# Substitutions in an antibody Fv against a DUF982 protein

Target, a DUF982 domain-containing protein from the Rhizobium/Agrobacterium group: MHPNEICNPTEIQWQPVIVKLRGGGERTICGPLQGFEILSLHMVSPNSNICANAARCCRLALERKIPPEQARQAFIAATMDQELRAN

Starting Fv: VH: QVQLVQSGAEVKKPGSSVKVSCKASGYDFTIYLISWVRQAPGQGLEYLGIILPKIGITNYNEKFKGRVTITADKSTSTAYMELSSLRSEDTAVYYCARMDLDDDGHFSPFGVWGQGTMVTVSS VL: DVVMTQSPLSLPVTLGQPASISCRSSQSLLDSDGNAWLYWFQQRPGQSPRRLIYKASNRDSGVPDRFSGSGSGTDFTLKISRVEAEDVGVYYCMQSLGDPYTFGQGTKLEIK

Predicted complex (target, then binder):
């Protein structure tokens, strides 16, 4: 059982997104905090402009300045661009 | 004001371990990455690794993998770096530093630094 | 590892005169979006490092405009238009494109 396979109800959430990591395995990403983890630590090019937009949006969602769904869409775009798969 | 305040100087014997703390204030500790860098006396800077404190996920410089452990305690807003199997070559000032996002959303390393912690390894 | 090479390693300068520090990387620091992942740091005697320049040419907040960064690809320069007494210290370049982050060996700036 992986810690990130259980959505924490006290964290800001979005409709879960499944991501396939480059080393294999799948992770369920339940919100902008986990999204920020992926963007900062698991991307091939974390500073590409599409990843930068997603990281900014995740930070803003964590600060409750934008809706989580806006950050979710940016996260999906970044994971598709970096050859990570998202639902 | 964002501040990183580190623990005091340490003197250690070879073969032992050291754990340096870095207490953060003035921002949400859990959503900013914290990195560690060292500087041997009269030498340049060397990156050790990084942590996302809320989740505890790390990435290490391969040179130190197996000897360095970076952790965080969310309840005290404190990051830790532990270096094991100490040698005289590990004598250095150890710094923590915060990773930011710049205006474009890019990860922007080493924007805010702690004051440094001298670790001396001697018999 | 990306190797970062600075020159000169020691830079004595007369007050009020310009100074220039070179940094070369073993591989291009330019990404496909046109950003150059090169940073400059200043370490005054007895102090922690301070970031001066990010992404090759952007001054950090609070950094005097006499500091400027330029360059692209593998060849980068930090310039100080008029050296002041408080500029004494060691200057480091650093790259963040490759893993791990790596620093140049440093350039010690001192007043003659």
């Amino acid at each position: 059982m992986h810690p990130n396979e259980i959505c924490n109800p006290t964290e800001i959430q979005w409709q879960p997104v499944i991501v396939k990591l480059r080393g294999g395995g799948e992770r369920t990403i339940c919100g902008p905090l986990q999204g920020f983890e992926i963007l900062s630590l698991h991307m091939v090019s974390p500073n590409s402009n599409i990843c930068a937009n997603a990281a900014r949006c995740c930070r803003l969602a964590l600060e409750r300045k934008i809706p989580p769904e806006q950050a979710r869409q940016a996260f999906i775009a970044a994971t598709m661009d970096q050859e990570l798969r998202a639902n | 004001q964002v501040q990183l305040v580190q623990s005091g100087a340490e003197v250690k014997k070879p073969g032992s371990s050291v754990k340096v703390s870095c207490k953060a204030s003035g921002y949400d500790f859990t959503i900013y990455l914290i990195s560690w860098v060292r500087q041997a006396p009269g030498q340049g800077l060397e990156y050790l690794g990084i942590i996302l404190p809320k989740i505890g996920i790390t990435n290490y410089n391969e040179k130190f993998k197996g000897r360095v452990t970076i952790t965080a305690d969310k309840s005290t807003s404190t990051a830790y770096m532990e270096l094991s199997s100490l040698r005289s070559e590990d004598t250095a000032v150890y710094y923590c530093a915060r990773m930011d996002l710049d205006d474009d959303g890019h990860f922007s390393p080493f924007g805010v630094w702690g004051q440094g912690t001298m670790v001396t390894v001697s018999s | 590892d990306v190797v970062m090479t600075q020159s000169p390693l020691s830079l004595p300068v007369t007050l009020g005169q310009p100074a220039s520090i070179s940094c070369r990387s073993s591989q291009s620091l330019l990404d496909s979006d046109g950003n150059a992942w090169l940073y400059w740091f200043q370490q005054r005697p007895g102090q922690s490092p301070r970031r001066l320049i990010y992404k090759a040419s952007n001054r950090d907040s609070g950094v005097p405009d006499r500091f400027s960064g330029s360059g692209s690809g593998t060849d980068f320069t930090l310039k100080i238009s008029r050296v002041e007494a408080e500029d004494v210290g060691v200057y480091y370049c650093m790259q963040s494109l490759g893993d791990p982050y790596t620093f140049g060996q440093g350039t010690k700036l001192e007043i003659k």

The site is mostly helical. Target residues L33 to L41 face CDR-H1, CDR-H2 and VH F107, while target A52, A55 and R59 face CDR-H3. Between these stretches, target N47 and N49 meet both CDR-H3 and CDR-L1.

Binder residues are marked VH or VL, and numbering runs sequentially along each chain. Each round is compared with the parent, the best design so far. All structures and binding changes described here are computational predictions, not experimental observations.

## Round 1: VH G105H

VH G105H, in CDR-H3, is disfavored by the calculation, and the parent stays. The glycine only grazes target A52, A55 and R56. The histidine variant cannot be placed reliably, so its contacts are unknown, but a ring may be hard to accommodate so close to the helix.

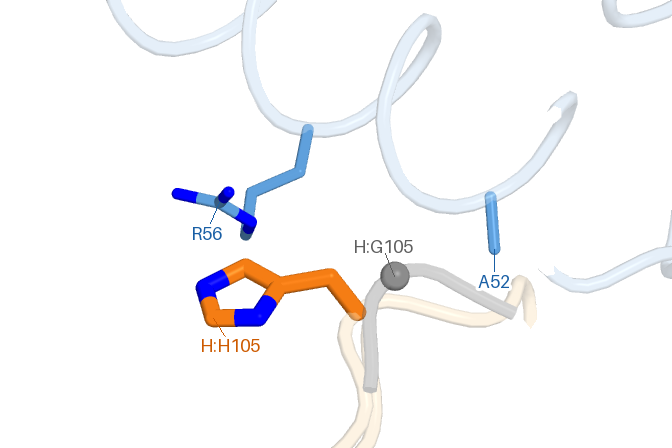
VH G105H laid onto the parent's pose near target A52 and R56, with the old side chain gray, the new one orange and target residues blue. Only one of the repeated predictions is pictured each time, with dashes for its possible hydrogen bonds; only those that persist from model to model count as bonds in the text.

## Round 2: VH Y32L

VH Y32L, in CDR-H1, ranks higher and becomes the parent. Tyrosine lies against target R59 and hydrogen-bonds to it, whereas leucine makes no consistent target contact. Nearby, VH I31 gains packing against target F36, while VH L33 loses target L41 and VH H106 loses its hydrogen bond to target N49. The smaller residue may let the loop settle against target F36, though the contacts do not clearly explain the net gain.

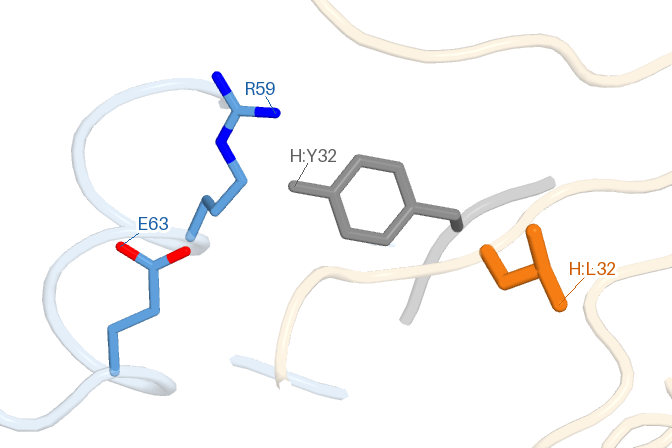
VH Y32L with target R59 and E63.

## Round 3: VH L101I

With VH L101I, in CDR-H3, predicted binding is much weaker, so leucine is kept. It rests against target F36, A55 and R59, while the isoleucine variant has no dependable pose. The two residues are equal in size, which suggests a problem of shape: isoleucine branches next to the backbone and may distort the loop.

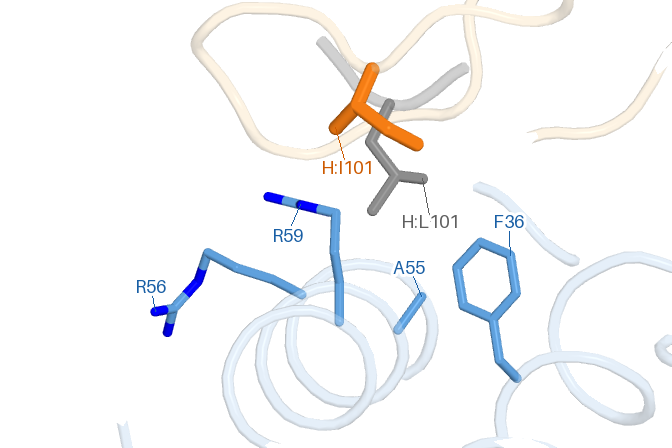
VH L101I with target F36, A55, R56 and R59.

## Round 4: VH I57S

VH I57S, in CDR-H2, is strongly favored by the calculation and is carried forward. Isoleucine touches target E37 and L41. Serine gives up the latter contact but stays against target E37 and adds a hydrogen bond to it. A small hydroxyl group probably suits the carboxylate better than a bulky hydrocarbon does.

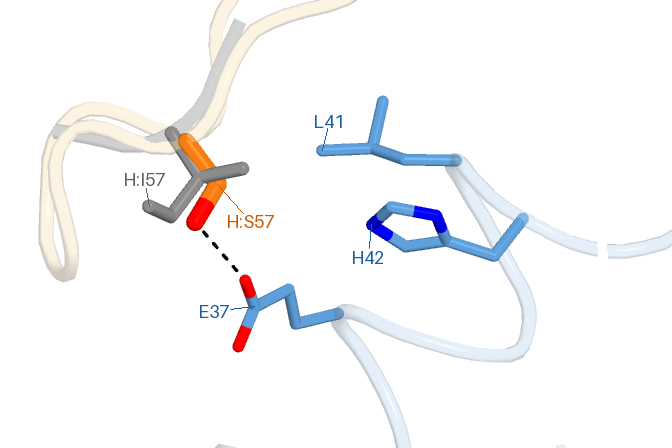
VH I57S with target E37, L41 and H42.

## Round 5: VH I55N

VH I55N, also in CDR-H2, is expected to hurt and is dropped. Isoleucine packs against target L33 and E37, and asparagine trades that packing for a hydrogen bond to target E37. VH L33 also regains target L41. These gains apparently do not repay the loss of nonpolar cover on the helix.

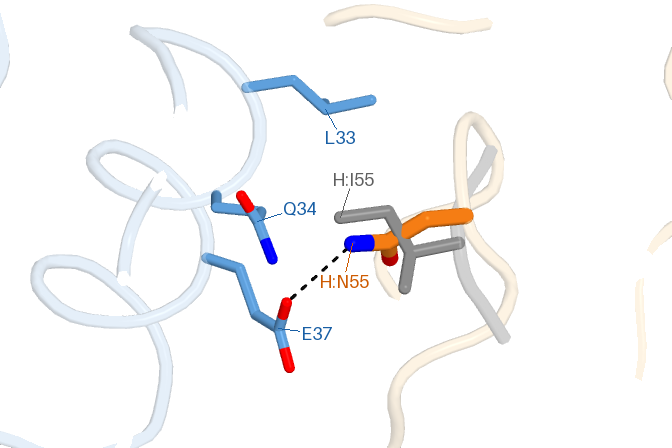
VH I55N with target L33, Q34 and E37.

## Round 6: VH L101W

VH L101W ranks far below the parent, which stays. Tryptophan keeps target F36 and R59 but loses target A55, and VH L33 picks up target L41. These modest changes do not account for so large a drop. The fused rings may be too bulky to sit here without strain.

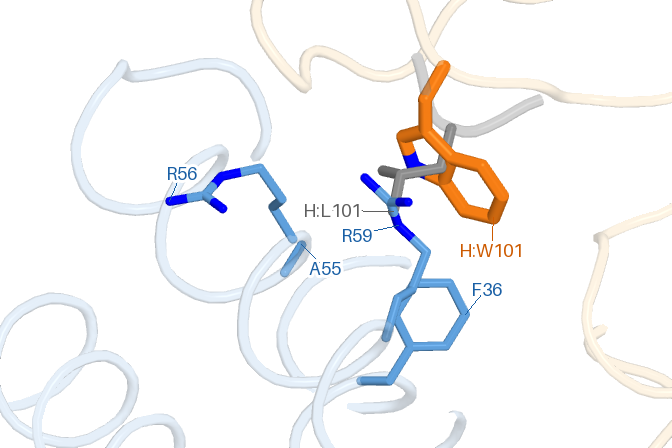
VH L101W with target F36, A55, R56 and R59.

## Round 7: VL W37N

VL W37N, in CDR-L1, leaves predicted binding about the same and is not adopted. Tryptophan leans on target N47, which asparagine hardly reaches. Meanwhile VL D33 gains contact with target S48, VL N35 hydrogen-bonds to the backbone of target N47, and VL D99 loses its salt bridge to target R85. The gains and losses may roughly cancel.

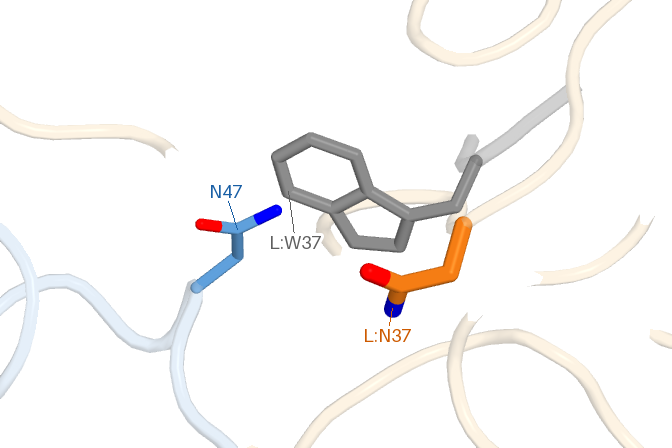
VL W37N with target N47.

## Round 8: VH G105V

The calculation strongly disfavors VH G105V, and glycine remains. Valine finds no stable contact in place of glycine's light touch on the helix. VH I31 loses target F36 and VH L101 loses target A55, although VH L33 gains target L41. The branched side chain seems to shift the binder's seating without contributing anything itself.

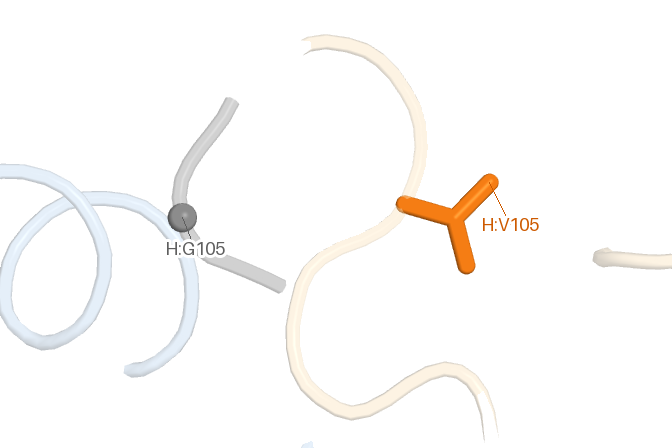
VH G105V with the parent laid onto the variant's pose and no target residue near enough to draw.

## Round 9: VH L33N

Predicted binding is much weaker with VH L33N, in CDR-H1, so the parent is unchanged. Leucine sits against target F36 and S40, while asparagine only hydrogen-bonds to target S40. VH I31 also loses target F36, and VH K54 gains a salt bridge to target E11. Uncovering the aromatic ring probably costs more than the polar contacts return.

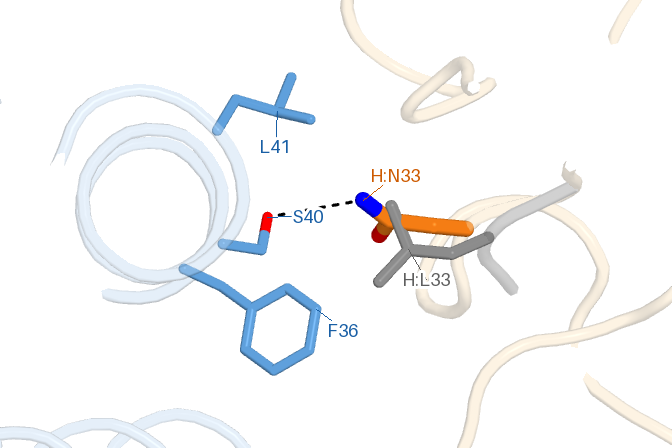
VH L33N with target F36, S40 and L41.

## Round 10: VH L101Y

VH L101Y ranks about level with the parent, and leucine stays. Like tryptophan, tyrosine contacts target F36 and R59 but not A55, so that missing contact cannot by itself explain tryptophan's penalty. A single ring may fit where fused rings or a branch beside the backbone do not.

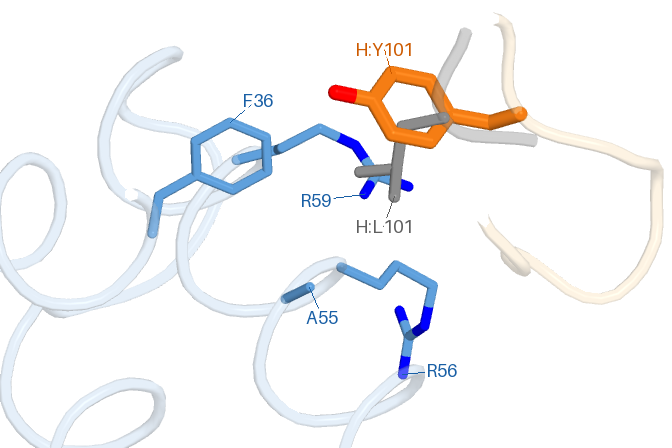
VH L101Y with target F36, A55, R56 and R59.

## Round 11: VH G105E

VH G105E is expected to hurt considerably and is set aside. Unlike glycine, glutamate packs against target R56 and forms salt bridges with target R56 and R59. VH L33 and VL D99 also add packing against target L41 and R85, respectively. However, VH I31 loses target F36, VH L101 loses target A55, and VH F107 loses target L39. Together with histidine and valine, this suggests that the loop needs glycine's small size or backbone freedom, even when a replacement offers complementary charge.

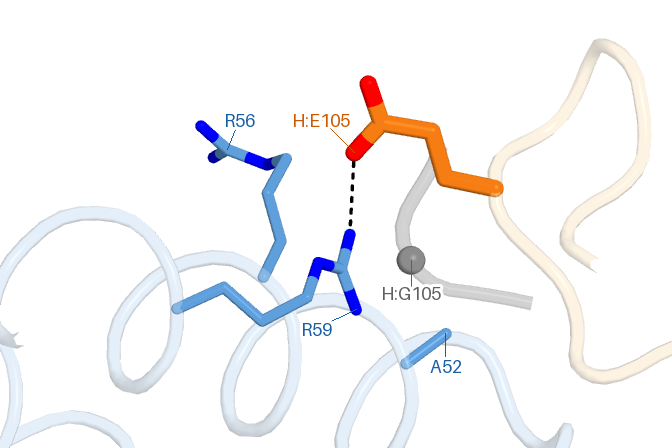
VH G105E with target A52, R56 and R59.

## Round 12: VH F107Y

VH F107Y, in CDR-H3, is roughly neutral in the calculation and is not kept. Phenylalanine nestles among target F36, L39, S40, P46 and A55. Tyrosine loses target L39 and A55 but adds a hydrogen bond to the backbone of target S40, plausibly an even exchange. Both residues hydrogen-bond to target N47 through their own backbone.

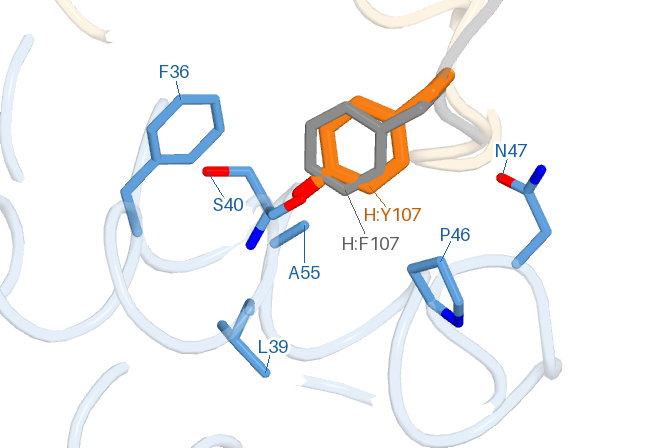
VH F107Y with target F36, L39, S40, P46, N47 and A55.

## Round 13: VH S57F

VH S57F ranks much lower, so serine is retained. The substitution removes the hydroxyl that can bond to target E37, and the variant's pose is too uncertain to assign new contacts. The result is consistent with the isoleucine comparison: large nonpolar groups appear ill suited to this spot beside a carboxylate.

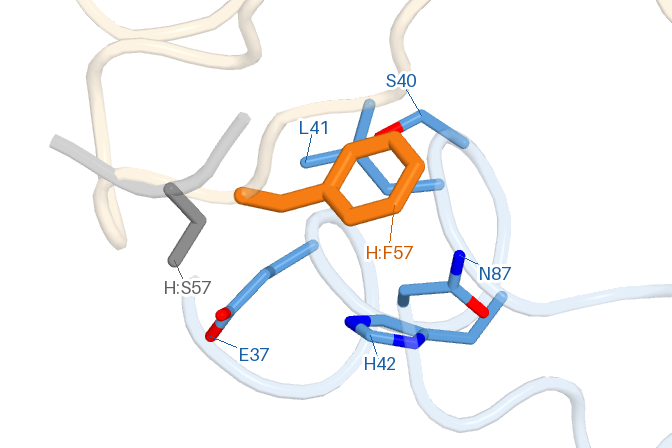
VH S57F laid onto the parent's pose, with target E37, S40, L41, H42 and N87.

## Round 14: VH I31L

Predicted binding is essentially unchanged by VH I31L, in CDR-H1, and the parent stays. Both side chains contact target F36, R59 and L62, so this patch seems to accept either branching pattern. New hydrogen bonds from VH K65 to the backbone of target N87 and from VL D33 to target N49 bring no clear advantage.

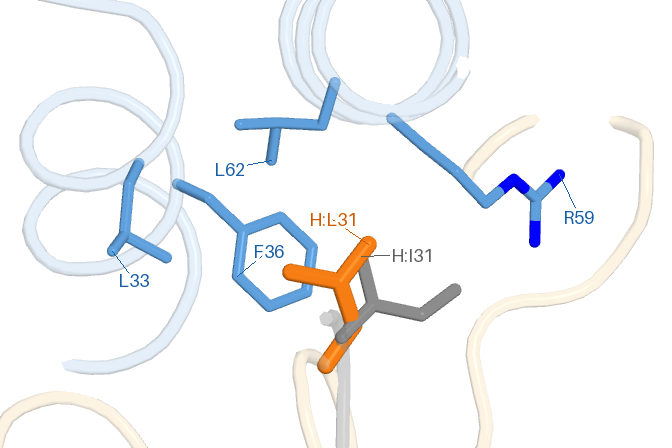
VH I31L with target L33, F36, R59 and L62.

## Round 15: VH I55L

VH I55L is expected to help and is adopted. Leucine keeps isoleucine's contacts with target L33 and E37 and also reaches target Q34, while VL D33 gains a hydrogen bond to target N49. Branching farther from the backbone probably extends the nonpolar cover that asparagine removes.

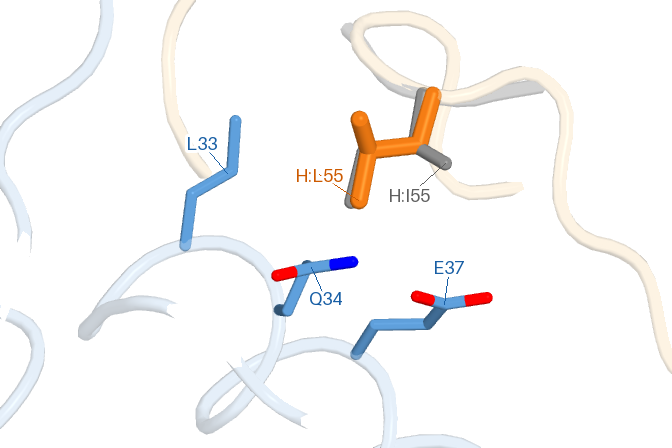
VH I55L with target L33, Q34 and E37.

## VH Y32L/I55L/I57S

The best design of the series carries VH Y32L/I55L/I57S with VL unchanged, and its predicted binding is much stronger than that of the starting Fv.

Final Fv: VH: QVQLVQSGAEVKKPGSSVKVSCKASGYDFTILLISWVRQAPGQGLEYLGIILPKLGSTNYNEKFKGRVTITADKSTSTAYMELSSLRSEDTAVYYCARMDLDDDGHFSPFGVWGQGTMVTVSS VL: DVVMTQSPLSLPVTLGQPASISCRSSQSLLDSDGNAWLYWFQQRPGQSPRRLIYKASNRDSGVPDRFSGSGSGTDFTLKISRVEAEDVGVYYCMQSLGDPYTFGQGTKLEIK

Its interface is modelled with confidence. CDR-H1 and CDR-H3 converge on target F36 and R59, CDR-H2 covers target L33, Q34 and E37, and VL contacts target N47, N49 and R85.

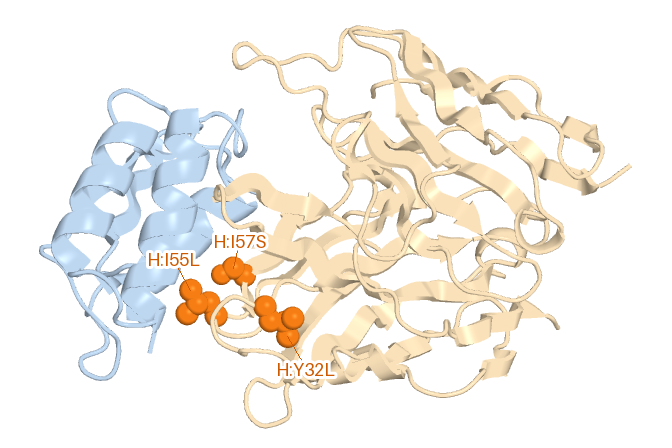
The whole final complex, with the target pale blue, the binder pale orange and the side chains of VH Y32L/I55L/I57S as orange spheres.

## What the target wants from a binder

The predictions favor nonpolar packing around target F36, supplied by VH I31, L33, L52, L101 and F107. Leucine serves about equally well at VH 31, as does tyrosine at VH 101 or 107. At VH 32, leucine is preferred to tyrosine despite having no steady contact of its own.

Around target E37, neighboring positions have different needs. VH 55 does best with leucine lying along the helix, and VH 57 with a small hydrogen-bonding serine. VH H106 and F107 hydrogen-bond to target N47, where the ring of VL W37 appears replaceable.

The calculation argues against replacing VH G105, against isoleucine or tryptophan at VH 101, and against bulky nonpolar residues at VH 57. It also disfavors asparagine at VH 33 or 55, where a new hydrogen bond comes at the expense of packing.